ClpS is a bacterial adapter protein that delivers substrates to the ATP-dependent Clp protease. The site considered here combines a helical surface with a neighboring loop rich in polar and acidic residues, and the binder is a nanobody.

Target sequence: MHASSQIRLTFNQDHPAEHEDDSSGIAVQESKPALQAPPMYKVVLFNDDYTPMDFVVEVLETFFGMNRELATKIMLTVHTEGRAVCGVYTRDIAETKAMQVNQYARESQHPLLCEIEKDG

Starting nanobody: QVQLVESGGGLVQAGGSLRLSCAASGFTVRDYVVNWFRRAPGKEREFVAAIDGREGVAFYTDSVQGRFTISRDHAKNTVSLQMNSLRPEDTAVYYCAAITRLSRTYYDYWGQGTRVTVSA

A model of the two together, with the target as the first chain:
Amino acid sequence: MHASSQIRLTFNQDHPAEHEDDSSGIAVQESKPALQAPPMYKVVLFNDDYTPMDFVVEVLETFFGMNRELATKIMLTVHTEGRAVCGVYTRDIAETKAMQVNQYARESQHPLLCEIEKDG
Amino acid sequence: QVQLVESGGGLVQAGGSLRLSCAASGFTVRDYVVNWFRRAPGKEREFVAAIDGREGVAFYTDSVQGRFTISRDHAKNTVSLQMNSLRPEDTAVYYCAAITRLSRTYYDYWGQGTRVTVSA
């Protein structure tokens, strides 16, 4: 997975770089010697009492490319454990996935909630 | 008219095996997620295992993973729980319950339970 900028404003890394100089590609200042691969994010679905199980399976197949067997396993995990990780991506991709799922759920009048969490 | 009936409980020594059966009438297990729950004396009911009737995908609580196997039989319209390497802590009344994949409000059907006692 590349640490490239995505749809979102993940650039604050940045290359135009012309702003600061430099040099240096993107320096990580607030944390520490983290001149290393960009962090990845989990995309997580949460259980609720109203969203049908078949809708959750459809979401997993449509937005995460799961086959029916895997989507059913993840749906059962959401149902029994309260939450499940659907995938791990760069921040921009994870944010886009969560937004798409939440928008689709609202359009379908379901309260299904999808959020991202830093992986690691 | 519509019911779930558990059978197969009994007294067994630690390390032994039992096979529980959950027979459905009035509906087909193919269209449901069927769970096993258990309740030990003085405790709340806890989840044990689930199976999706259509795809046959199974999920287990951690304490039984590797020892218990849930399966379904469409011809007999039953769900079974094979319990191996039993421990005294597995002593409980075991219930099966079914919920449609089209609704998530409540489990649609519950059995009356079958008692399992595991002696030291």

Residues are numbered sequentially along each chain, not by an antibody scheme. At the start, the binder's second complementarity-determining region (CDR2) lies along the target helix from Arg68 to Glu81, while CDR3 reaches target His79 and the stretch from Asn47 to Asp54. All structures and binding effects are computed predictions, not experimental measurements. Each candidate is compared with the working design, the best one so far.

## Candidate 1: p.Val34Ile

Binder Val34, in CDR1, makes no lasting contact with the target. The mutation p.Val34Ile has a neutral influence on predicted binding. Isoleucine makes no lasting contact either, which probably explains why its extra carbon matters little. Valine stays.

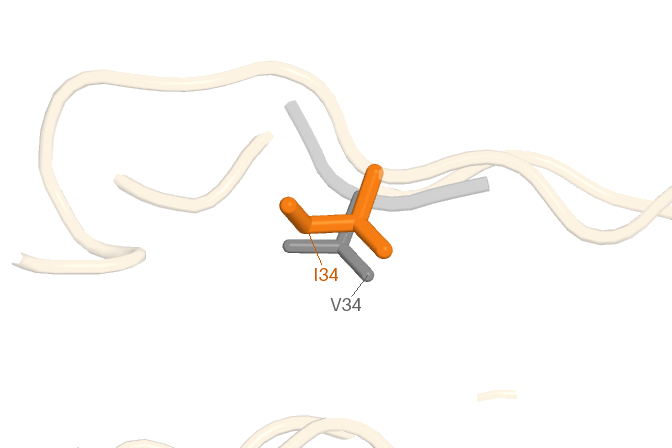
The p.Val34Ile site, with the old side chain gray and the new one orange; target residues, blue in close-ups, are too distant to appear. The close-ups each come from a single predicted structure, whose polar contacts are dashed; only those that persist from model to model count as bonds in the text.

## Candidate 2: p.Ala58Tyr

Ala58, in CDR2, only grazes target Lys73. The binder is changed by p.Ala58Tyr, and what follows is a predicted enhancement of binding. The backbone of Tyr58 now hydrogen-bonds to Lys73, while binder Val57 loses its contact with target Glu69. Since the new bond uses the backbone, the larger side chain may help indirectly, by adjusting how this segment sits. Tyr58 enters the working design.

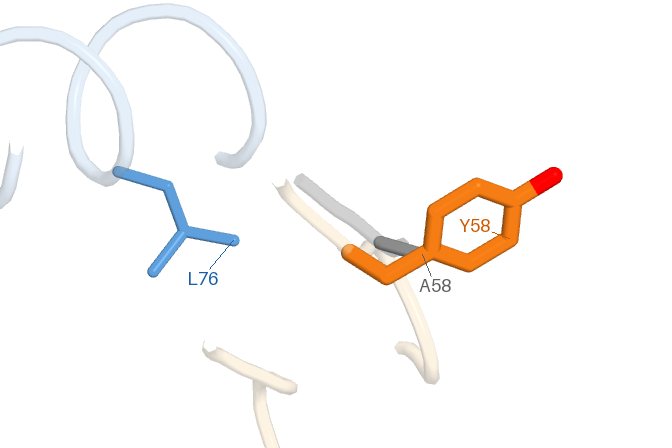
The p.Ala58Tyr mutation beside target Leu76.

## Candidate 3: p.Thr100Arg

Thr100, in CDR3, lightly brushes target Met53. If the binder takes on p.Thr100Arg, its engagement is expected to be impaired. Arginine finds no stable partner. Binder Leu102 and Tyr106 gain contacts, but binder Arg104 leaves target Asp49, and binder Arg54 approaches the likewise positive target Arg68. The cost may come from these shifts in the present loop arrangement. Threonine is kept.

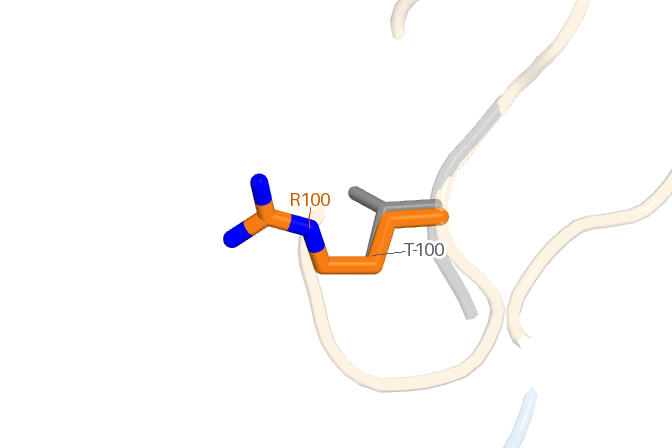
The p.Thr100Arg site, with the old binder overlaid on the new pose and no target residue near enough to draw.

## Candidate 4: p.Asp52Glu

Binder Asp52, in CDR2, rests against target Thr72. According to the prediction, the p.Asp52Glu variant binds far worse than the working design. No reliable bound arrangement emerges. The charge is unchanged, so the likely problem is a side chain too long for the space beside the helix. Aspartate remains.

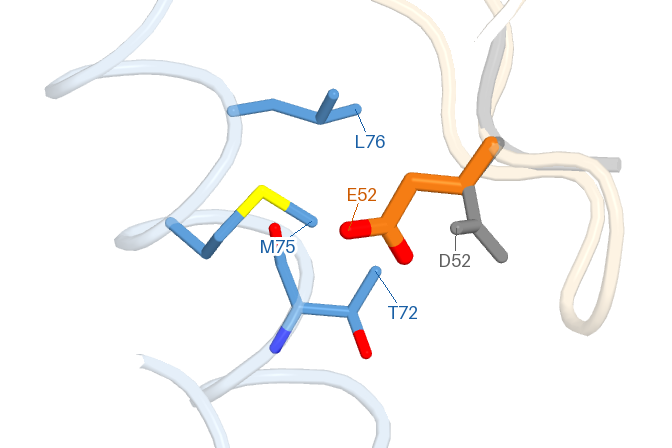
The p.Asp52Glu variant overlaid on the earlier pose, with target Thr72, Met75 and Leu76.

## Candidate 5: p.Val57Leu

Val57, also in CDR2, lies against target Thr72 and Lys73. With p.Val57Leu included, the binder is predicted to fall far short of the working design. Its placement becomes uncertain, so new contacts cannot be assigned. Leucine is longer and branches farther from the backbone, suggesting that shape matters here beyond hydrophobicity. The mutation is dropped.

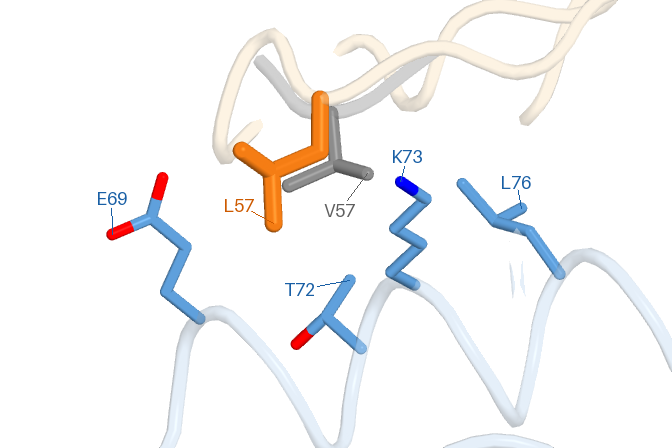
The p.Val57Leu mutation with target Glu69, Thr72, Lys73 and Leu76.

## Candidate 6: p.Arg101Gly

Binder Arg101, in CDR3, forms a salt bridge with target Asp54 and backbone hydrogen bonds with Met53 and Asp54. Under p.Arg101Gly, predicted binding is far better.

Glycine itself only skims target Thr51, Pro52, Met53 and His79, but its neighbors gain bonds. Binder Thr100 now pairs backbone to backbone with Met53, and the backbone of binder Leu102 bonds to target Asn47. Glycine's small size and flexibility probably let CDR3 settle differently. That apparently outweighs the lost salt bridge, the loss of binder Arg104's contact with target Asp49, and the approach of binder Arg54 to target Arg68. Gly101 is carried forward.

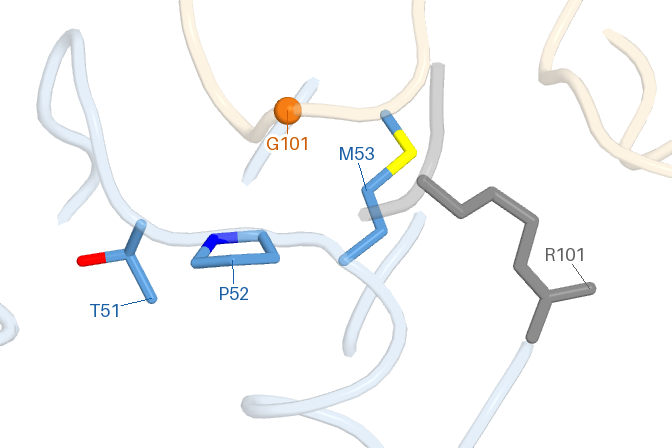
The p.Arg101Gly mutation with target Thr51, Pro52 and Met53, the old binder overlaid on the new pose.

## Candidate 7: p.Tyr107Asp

Binder Tyr107 both leans on target His79 and hydrogen-bonds to it. Within CDR3, p.Tyr107Asp strongly disfavors binding in the prediction, leaving no dependable model of the complex. Aspartate can accept hydrogen bonds, but it presumably lacks the reach and aromatic surface to engage the histidine as tyrosine does. Tyrosine stays.

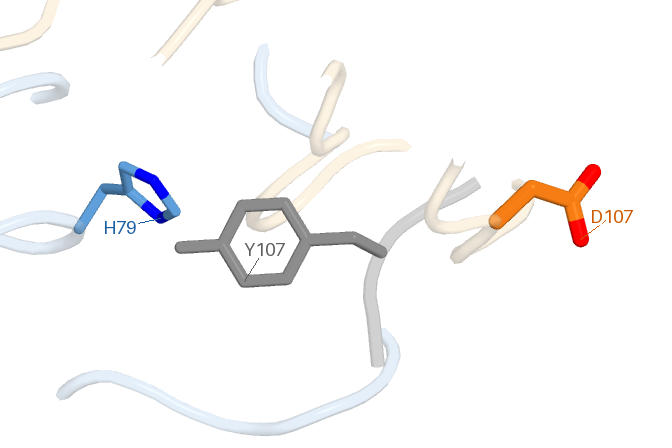
The p.Tyr107Asp variant overlaid on the earlier pose, with target His79.

## Candidate 8: p.Thr100Arg beside Gly101

Thr100 now shares a backbone hydrogen bond with target Met53. The binder is again changed by p.Thr100Arg, and the predicted result is no net effect. Arginine keeps the bond, which does not use the side chain. Comparison with candidate 3 shows that a mutation's effect can depend on its neighbors. The working design is unchanged.

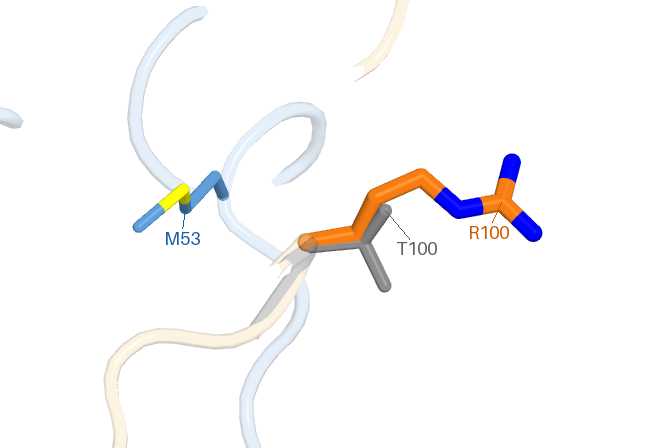
The p.Thr100Arg mutation beside target Met53.

## Candidate 9: p.Tyr58Ile

Tyr58 bonds through its backbone to target Lys73. If the binder takes on p.Tyr58Ile, its engagement is expected to be preserved. Isoleucine lacks that bond and only grazes target Leu76, but binder Val57 gains packing against Leu76. The Lys73 bond thus seems dispensable, and either bulky residue may seat CDR2 adequately. Tyrosine is retained.

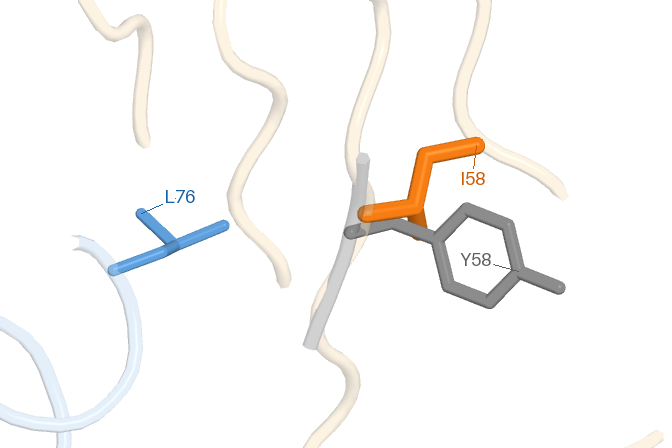
The p.Tyr58Ile mutation beside target Leu76.

## Candidate 10: p.Ala50Met

Binder Ala50, in CDR2, makes marginal contact with target Leu76 and Thr80. According to the prediction, the p.Ala50Met variant binds far worse than the working design. It cannot be placed on the target with confidence. A light contact need not mean spare room, and methionine probably crowds the helix. Alanine remains.

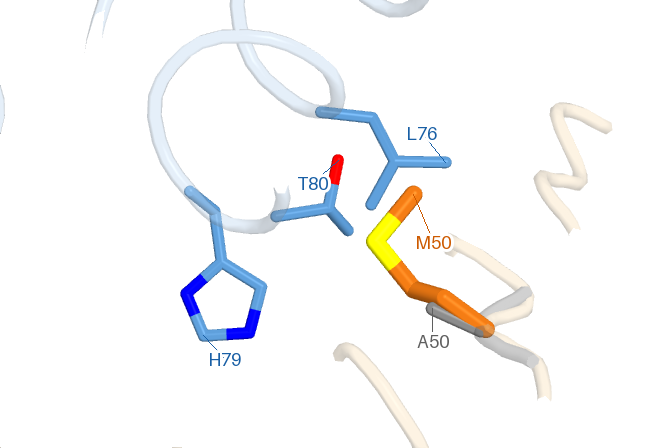
The p.Ala50Met variant overlaid on the earlier pose, with target Leu76, His79 and Thr80.

## Candidate 11: p.Tyr106Val

Tyr106, in CDR3, rests on target Asp49. As long as p.Tyr106Val is included, the binder is expected to underperform the working design. Valine makes no persistent target contact and is probably too short to replace the ring against the acidic loop. The mutation is not kept.

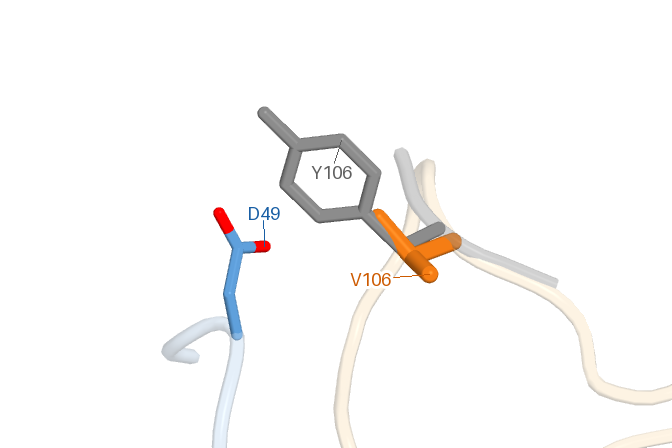
The p.Tyr106Val mutation beside target Asp49.

## Candidate 12: p.Leu102Asn

Binder Leu102, in CDR3, nestles among target Asn47, Thr51, Val56, Val78 and His79, while its backbone bonds to Asn47, Thr51 and His79. Under p.Leu102Asn, computed binding is far worse, and no trustworthy pose remains. Asparagine is similar in size, but burying its amide in a partly hydrophobic pocket likely sacrifices bonds to water without compensation. Leucine stays.

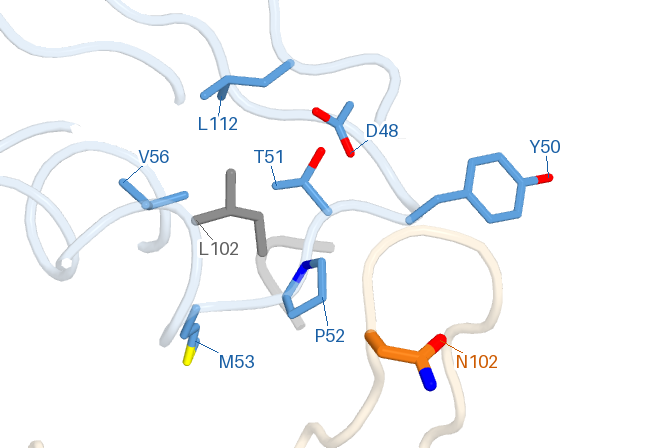
The p.Leu102Asn variant overlaid on the earlier pose, with target residues including Thr51, Met53, Val56 and Leu112.

## Candidate 13: p.Thr100Gly

Binder Thr100 still pairs with the backbone of target Met53. The mutation p.Thr100Gly disfavors predicted binding. The backbone bond survives, and binder Arg54 and Thr105 gain polar contacts with target Asp54 and Asp49, respectively. However, binder Ile99 and Leu102 both lose packing against target His79. Since arginine is tolerated in this same setting, having a side chain may help by restraining the loop. Threonine is kept.

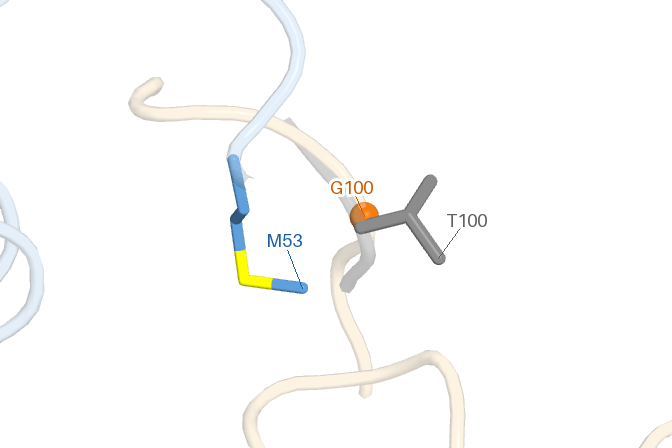
The p.Thr100Gly mutation beside target Met53.

## Candidate 14: p.Ser103His

Ser103, in CDR3, touches and hydrogen-bonds to target Asp49, and its backbone bonds to target Asp48 and His79. The binder is changed by p.Ser103His, and a large predicted impairment follows. Histidine keeps the aspartate contacts but loses the His79 bond. Binder Thr100 also loses its bond to target Met53, while binder Leu102 and Arg104 lose packing on target His79 and Asn47, respectively. The bulky ring probably displaces the loop. Serine remains.

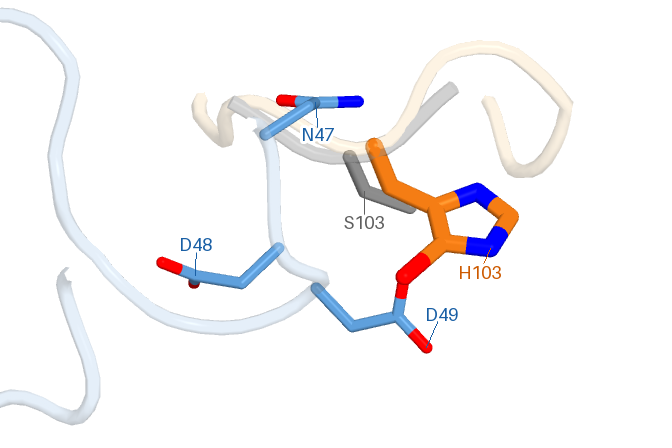
The p.Ser103His mutation with target Asn47, Asp48 and Asp49.

## Candidate 15: p.Ile99Thr

Ile99, near the start of CDR3, lies against target His79. If the binder takes on p.Ile99Thr, its engagement is expected to be enhanced. Threonine contacts target Met53 instead. A smaller, more polar branched residue may fit more comfortably, although this exchange of contacts does not itself explain the gain. Thr99 joins the working design.

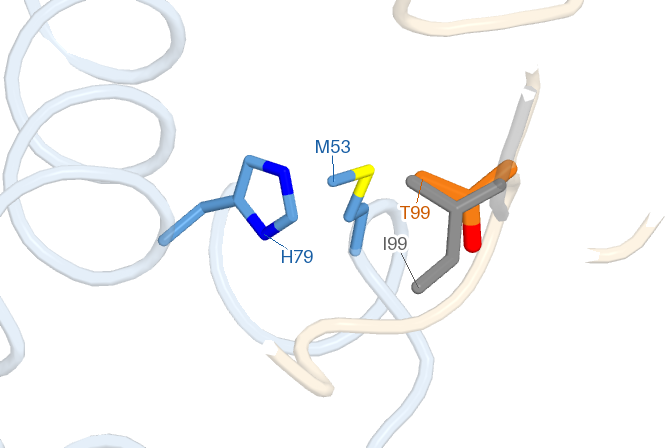
The p.Ile99Thr mutation with target Met53 and His79.

## Candidate 16: p.Gly101Leu

Binder Gly101 makes only glancing contact with target Thr51, Pro52, Met53 and His79. According to the prediction, the p.Gly101Leu variant binds far worse than the working design. Leucine presses on Met53 and bonds to the backbone of target Asp54, as Arg101 does in the starting design. Meanwhile, binder Leu102 loses its bond to His79, and binder Arg104 loses contacts with target Asn47 and Thr80. Both leucine and arginine suggest that bulk here keeps neighboring residues from seating well. Glycine stays.

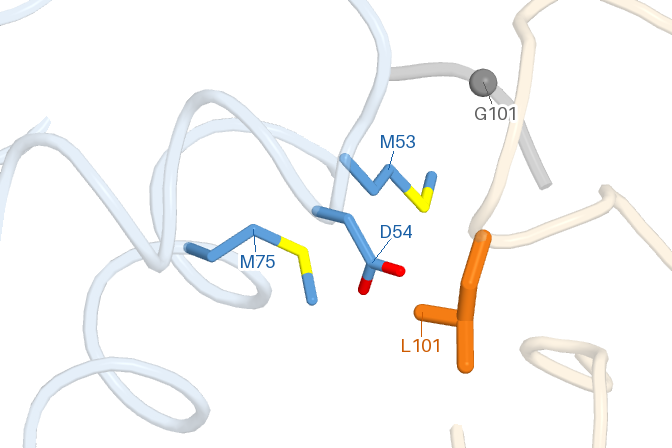
The p.Gly101Leu mutation with target Met53, Asp54 and Met75, the old binder overlaid on the new pose.

## The design and its interface

The best design carries p.Ala58Tyr, p.Ile99Thr and p.Arg101Gly, and is predicted to bind far better than the starting nanobody, with a confidently modelled interface.

Final sequence: QVQLVESGGGLVQAGGSLRLSCAASGFTVRDYVVNWFRRAPGKEREFVAAIDGREGVYFYTDSVQGRFTISRDHAKNTVSLQMNSLRPEDTAVYYCAATTGLSRTYYDYWGQGTRVTVSA

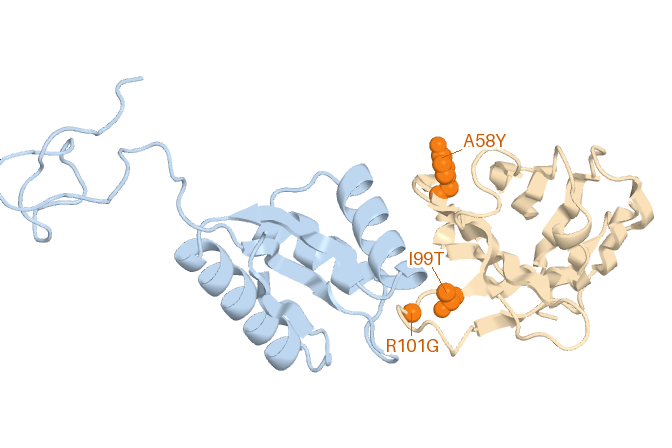
The whole final complex, with the target pale blue, the binder pale orange and side chains that differ from the start as orange spheres.

The predictions favor a CDR3 that fits closely between the target's Asn47 to Met53 stretch and His79, held by backbone hydrogen bonds. On the binder, this means hydrophobic Leu102 in the pocket, flanked by glycine at 101 and a small serine at 103, with tyrosine at 106 and a tyrosine at 107 to engage target His79. Threonine is preferred to isoleucine at 99. With Gly101 present, position 100 accepts threonine or arginine, while glycine fares worse.

Along the target helix, the predictions favor compact binder residues, namely Ala50, Asp52 and Val57, with a larger tyrosine or isoleucine at 58. Binder Val33, Phe47 and Phe59 cover the patch around target Leu76 and Thr80, and binder Glu55 pairs with target Arg68, though these positions are untested. The changes to avoid in the binder are added bulk at 50, 52, 57, 101 or 103, a polar replacement at 102, and short substitutes for the tyrosines at 106 and 107.